# A Minibinder for a Phosphomevalonate Dehydratase Small Subunit-Like Protein

A tyrosine at the start of a helix was the landmark of this site, with an arginine-bearing strand on one side and a helix rich in methionine and valine on the other. The target was a phosphomevalonate dehydratase small subunit-like domain-containing protein from the Bacteroidota/Chlorobiota group, and the binder was a three-helix protein of 74 residues. All structures and changes in binding were computed, and none was confirmed by measurement.

Target sequence: MKNFNVRKIVRGNVSGEAVVLPGSFSFLGDVDMNTSEIISADSPEKGNFIKDKILIYKDTKGSSGGMVVLMTMAKKGIAPKAIATVKPVDYNLAEGAILTKVPFVCEPDGDILNEIKTGDFVYFNSDEGIISVD

Starting binder: MSNLEELKEMLELFKNSKDKVIKEVKKFLKEGIIDKEDYELFIEEYPKGYEEFKKYVELVEKEGEKPVDFYLTN

Each mutant was built on and compared with the best design up to that point, called the parent sequence. Swaps always refer to binder residues.

## 1. Arginine in place of Met10

With arginine in place of Met10, the predicted grip on the target loosened sharply. The methionine, in the binder's first helix, had rested against the target's Met33, Val68 and Val69. The mutant could not be placed reliably, plausibly because this greasy patch offered nothing to compensate a buried charge.

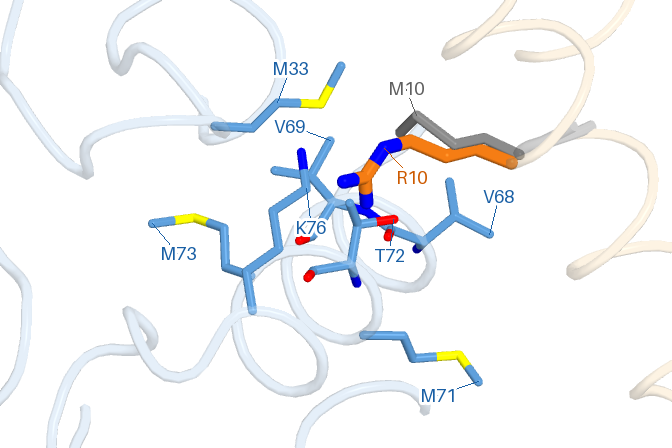
Arginine in place of Met10, overlaid on the parent pose near Met33, Val68 and Val69, with the old side chain gray, the new one orange and target residues blue. Here and below, any dashes link polar atoms that lie close in one sampled model; the text goes by what most predictions agree on, which may be fewer bonds.

## 2. Serine in place of Asp35

From what the model said, serine in place of Asp35 likely diminished binding greatly. This loop aspartate had formed a salt bridge with the target's Arg7, and without it no dependable pose emerged. Serine, short and neutral, presumably could not replace the charge pairing.

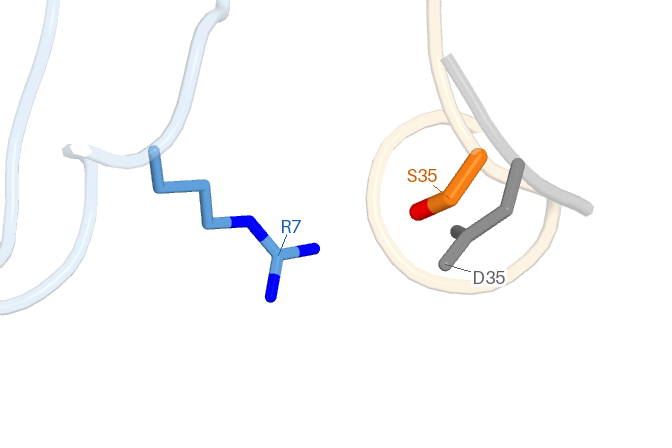
Serine in place of Asp35, overlaid on the parent pose beside the target's Arg7.

## 3. Swaps at positions 10, 38, 41 and 53

Leucine in place of both Met10 and Asp38, glutamate in place of Leu41 and valine in place of Phe53 brought a probable severe impairment. The binding arrangement became uncertain. In the second helix, Asp38 had paired with the target's Arg7 and hydrogen-bonded to its Tyr91, which Leu41 also touched. Phe53 had covered the target's Leu28, Gly65 and Val68. No single swap could be blamed.

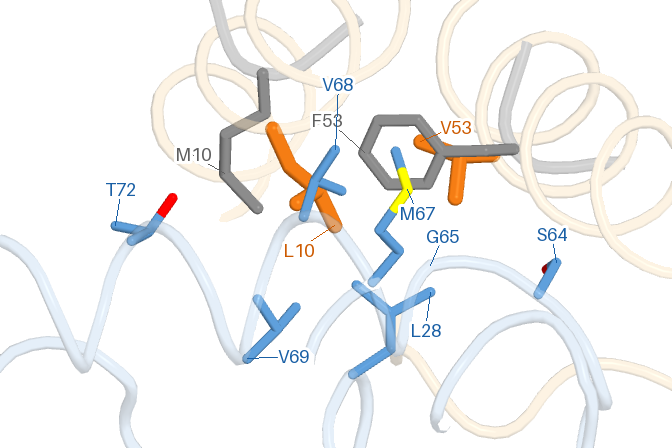
Leucine at 10 and valine at 53, overlaid on the parent pose near the target's Leu28, Gly65 and Val68.

## 4. Swaps at positions 6, 17, 46 and 52

With asparagine in place of Glu6, threonine in place of Ser17, phenylalanine in place of Tyr46 and tyrosine in place of Glu52, the modelled grip loosened markedly. Position 6 lost its salt bridge to the target's Lys76, and position 52 its hydrogen bond to Ser63. Phe46 still met the target's Met67 and Glu95, and Thr17 reached Met71, but the pose shifted. The polar losses may have contributed.

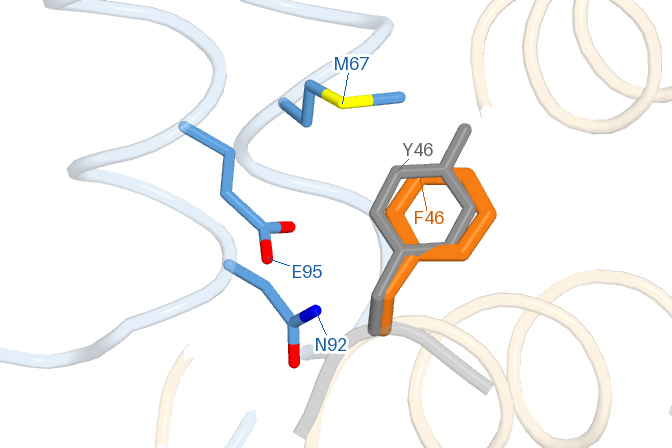
Phenylalanine in place of Tyr46, with the target's Met67, Asn92 and Glu95.

## 5. Tyrosine in place of Asp38

Tyrosine in place of Asp38 likely weakened binding a great deal, according to the model. The ring lay against the target's Arg7, Ile9 and Val89, but the salt bridge to Arg7 and the hydrogen bond to Tyr91 were gone. In this pose, added packing seemed a poor substitute for those polar bonds.

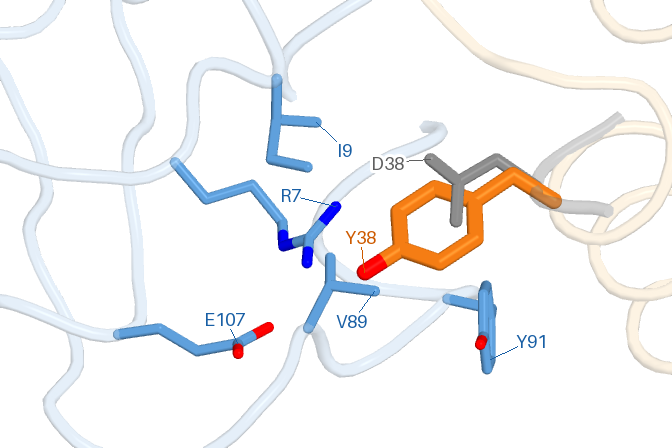
Tyrosine in place of Asp38, among the target's Arg7, Ile9, Val89 and Tyr91.

## 6. Glutamate in place of Asp38

Glutamate in place of Asp38 was a probable impairment, though milder than tyrosine. It kept the salt bridge to the target's Arg7 but no longer bonded to or touched Tyr91. The extra methylene apparently misplaced the carboxylate for serving both partners, suggesting that length mattered as well as charge.

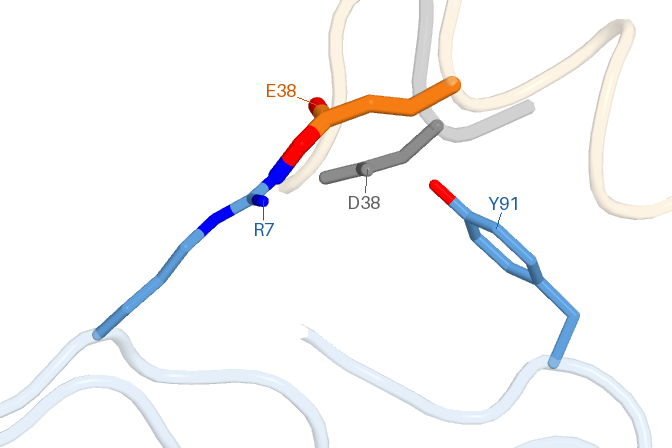
Glutamate in place of Asp38, with the target's Arg7 and Tyr91.

## 7. Isoleucine in place of Phe42

With isoleucine in place of Phe42, the computed grip neither tightened nor loosened appreciably. The second-helix ring had spanned the target's Tyr91, Ala94, Glu95 and Ile98, whereas isoleucine reached only Tyr91 and Glu95. New contacts elsewhere, including the binder's Ile34 against the target's Ile9, may have compensated. The parent sequence was retained.

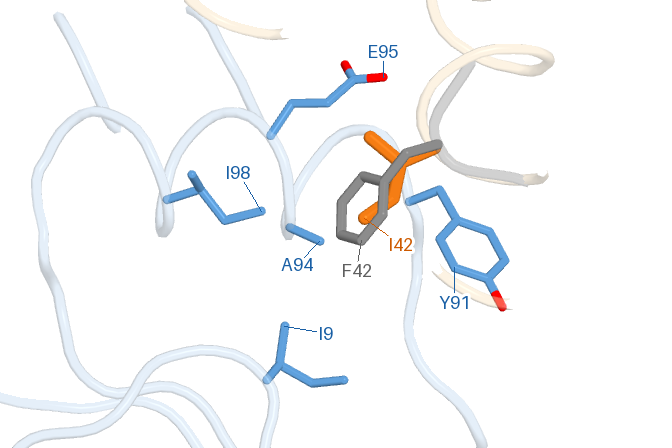
Isoleucine in place of Phe42, near the target's Tyr91, Ala94, Glu95 and Ile98.

## 8. Swaps at positions 6, 38, 41 and 72

The model indicated that proline in place of Glu6, arginine in place of Asp38, tryptophan in place of Leu41 and isoleucine in place of Leu72 likely had little net effect on binding. The pose, however, was different. Arg38 hydrogen-bonded to the target backbone at Phe27, Leu28 and Val31, while Trp41 occupied the patch around Met33 and Val68. Pro6 and Ile72 made little contact. This mutant, which was not kept, said little about replacing Asp38 in the original pose.

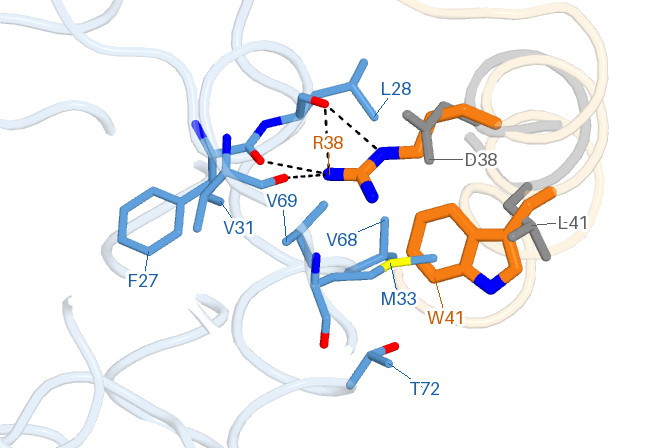
Arginine at 38 and tryptophan at 41, with the old binder overlaid on the new pose near the target's Leu28, Met33 and Val68.

## 9. Swaps at positions 13, 28, 52 and 56

Alanine in place of Leu13, tryptophan in place of Phe28, histidine in place of Glu52 and phenylalanine in place of Tyr56 amounted to a probable large impairment. No trustworthy complex was obtained. The original residues had met the target at Val68 and Met71, Ile98, Ser63 and Ser64, and Leu28, respectively. Either a cavity at 13 or crowding at 28 was conceivable.

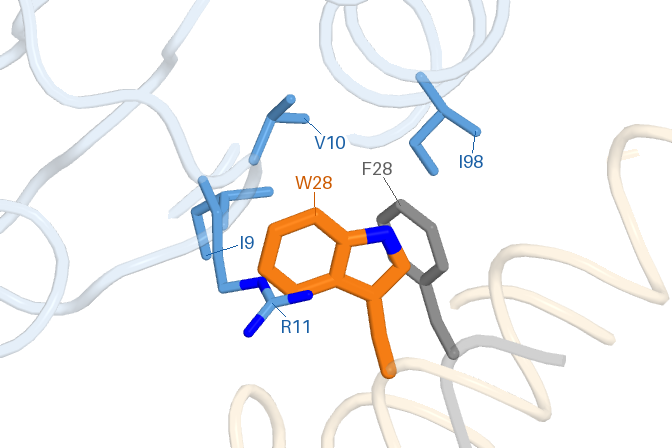
Tryptophan in place of Phe28, near the target's Val10, Arg11 and Ile98.

## 10. Isoleucine in place of Phe14

With isoleucine in place of Phe14, the expected grip loosened greatly. This first-helix position kept the target's Met67 but traded Val68 for Met71. The pose shifted, and the binder's Glu6 and Met10 left the target's Met33. The broad ring may have seated the helix in a way that a smaller, branched side chain could not.

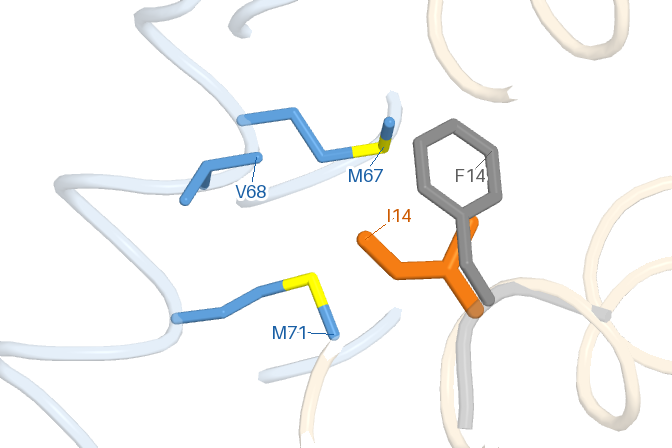
Isoleucine in place of Phe14, with the old binder overlaid on the new pose near the target's Met67, Val68 and Met71.

## 11. Swaps at positions 10, 21, 41 and 45

By the model's account, leucine in place of Met10, phenylalanine in place of Val21, methionine in place of Leu41 and aspartate in place of Glu45 likely enhanced binding. Phe21 added the target's Ile98 to the Glu95 and Leu99 that valine had touched. Leu10 stayed on the target's Met33 and Val68, and Met41 on Tyr91. Asp45 lost a backbone hydrogen bond to the target's Asn92 and lay near the like-charged Glu95. Wider nonpolar coverage may have outweighed these costs, though no swap was isolated. This mutant became the parent sequence.

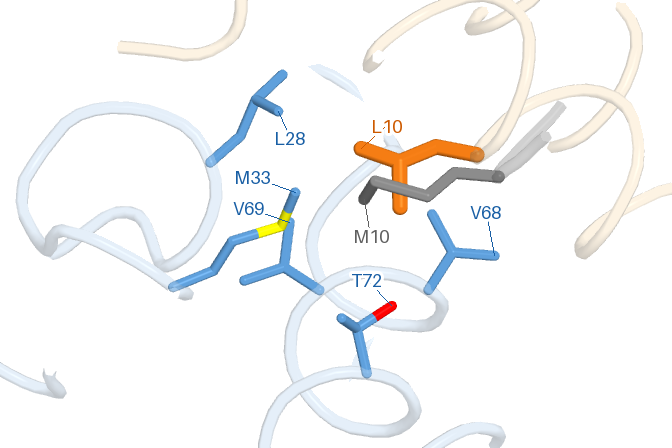
Leucine in place of Met10, near the target's Met33, Val68 and Val69.

## 12. Valine in place of Leu10

Valine in place of Leu10 was a probable improvement. It kept the target's Val68 and exchanged Met33 for Met71 and Thr72. The binder's Asn3 now touched the target's Met33 and hydrogen-bonded to Asn34, although Leu13 and Phe14 left Val68. The compact side chain seemingly let the first helix settle more favorably, and the swap was carried forward.

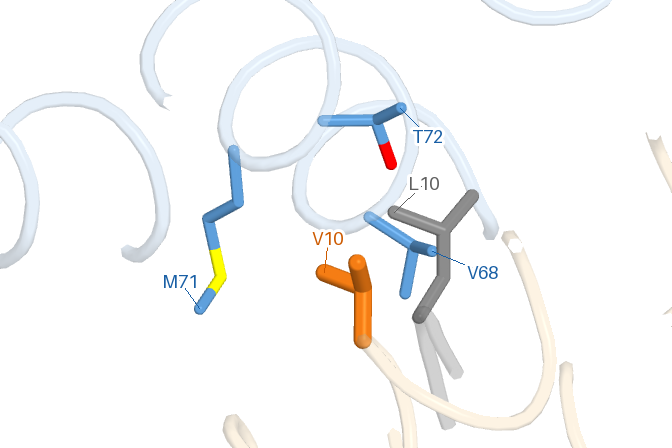
Valine in place of Leu10, with the old binder overlaid on the new pose near the target's Val68, Met71 and Thr72.

## 13. Swaps at positions 17, 24, 41 and 71

With phenylalanine in place of Ser17, leucine in place of Glu24, tyrosine in place of Met41 and serine in place of Tyr71, the predicted grip slackened drastically. The model found no convincing pose. Ser17, Glu24 and Met41 had touched the target's Leu99, Ile98 and Tyr91, respectively, and Tyr71, in the third helix, had covered its Leu28. Added bulk at 17 and the missing ring at 71 were both possible causes.

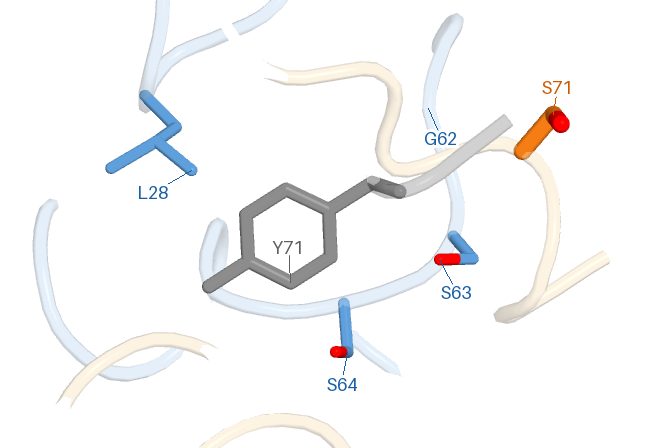
Serine in place of Tyr71, overlaid on the parent pose near the target's Leu28 and Ser63.

## 14. Leucine in place of Phe42

From the calculation, leucine in place of Phe42 likely left binding about the same. It held the target's Tyr91 and Ile98 while giving up Ile9, Ala94 and Glu95. As with isoleucine, a sizeable hydrophobic group seemed sufficient. The phenylalanine was retained.

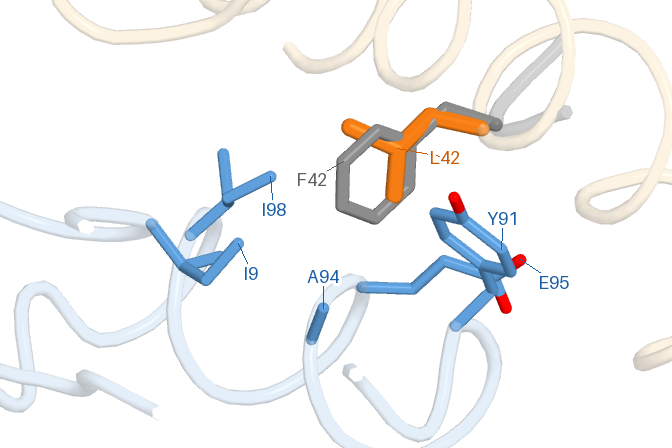
Leucine in place of Phe42, near the target's Ile9, Tyr91 and Ile98.

## 15. Swaps at positions 3, 28, 33 and 38

Leucine in place of Asn3, tyrosine in place of both Phe28 and Ile33, and isoleucine in place of Asp38 gave a probable major impairment. The pose shifted. Leu3 lost the hydrogen bond to the target's Asn34, and Tyr28 left the target's Val10 and Ile98 for Lys101. Tyr33 gained a backbone hydrogen bond with the target's Arg11, but Ile38 abandoned Arg7 and Tyr91. That loss echoed the single swaps at 38, without proving it the cause.

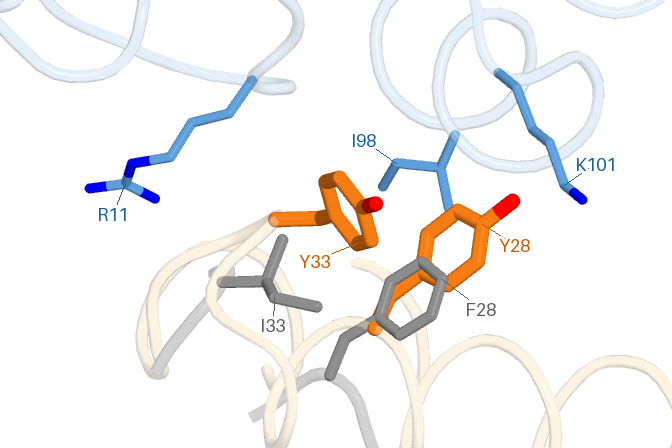
Tyrosines at 28 and 33, with the old binder overlaid on the new pose near the target's Arg11, Ile98 and Lys101.

## 16. Glutamate in place of Ile33

With glutamate in place of Ile33, the modelled grip loosened substantially. This loop position still lay against the target's Arg11 and even gained a salt bridge to it, so local contacts did not explain the result. Farther away, the binder's Asn3 and Glu6 left the target's Met33, hinting at a disturbed fit.

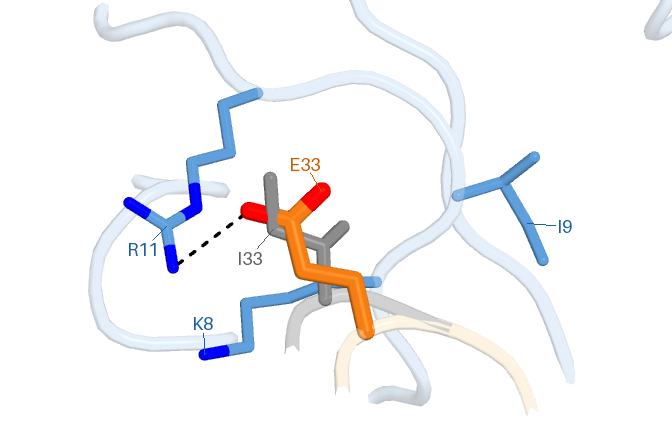
Glutamate in place of Ile33, beside the target's Lys8, Ile9 and Arg11.

## What the predictions favored

The best design was mutant 12, carrying Val10, Phe21, Met41 and Asp45. It was predicted to bind far better than the starting binder, with a confidently modelled interface.

Final binder: MSNLEELKEVLELFKNSKDKFIKEVKKFLKEGIIDKEDYEMFIEDYPKGYEEFKKYVELVEKEGEKPVDFYLTN

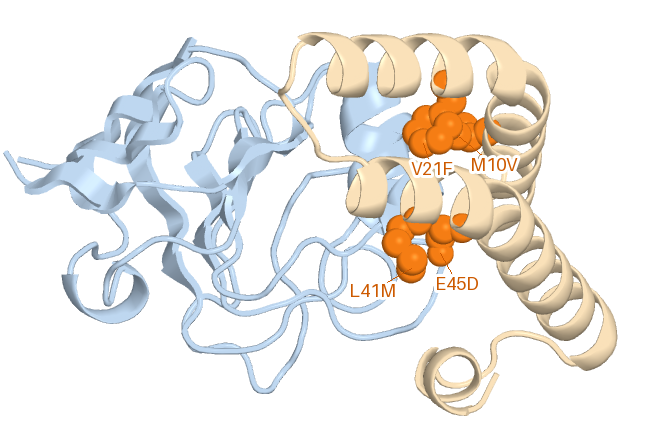
The final complex, with the target pale blue, the binder pale orange and side chains differing from the start as orange spheres.

The predictions favored a nonpolar binder face over the target's two helices. Position 10 did best with compact valine against the target's Val68, Met71 and Thr72, and position 14 with phenylalanine against Met67. Position 42 accepted phenylalanine, leucine or isoleucine beside the target's Tyr91. Phe21, over the target's Ile98 and Leu99, was favored only as part of a group.

At the polar edge, the predictions favored aspartates at 35 and 38 facing the target's Arg7, with Asp38 also bonding to Tyr91. They argued against arginine at 10, isoleucine at 14, serine at 35, a longer or uncharged residue at 38 in this pose, and trading Ile33 for an acid merely to gain a salt bridge.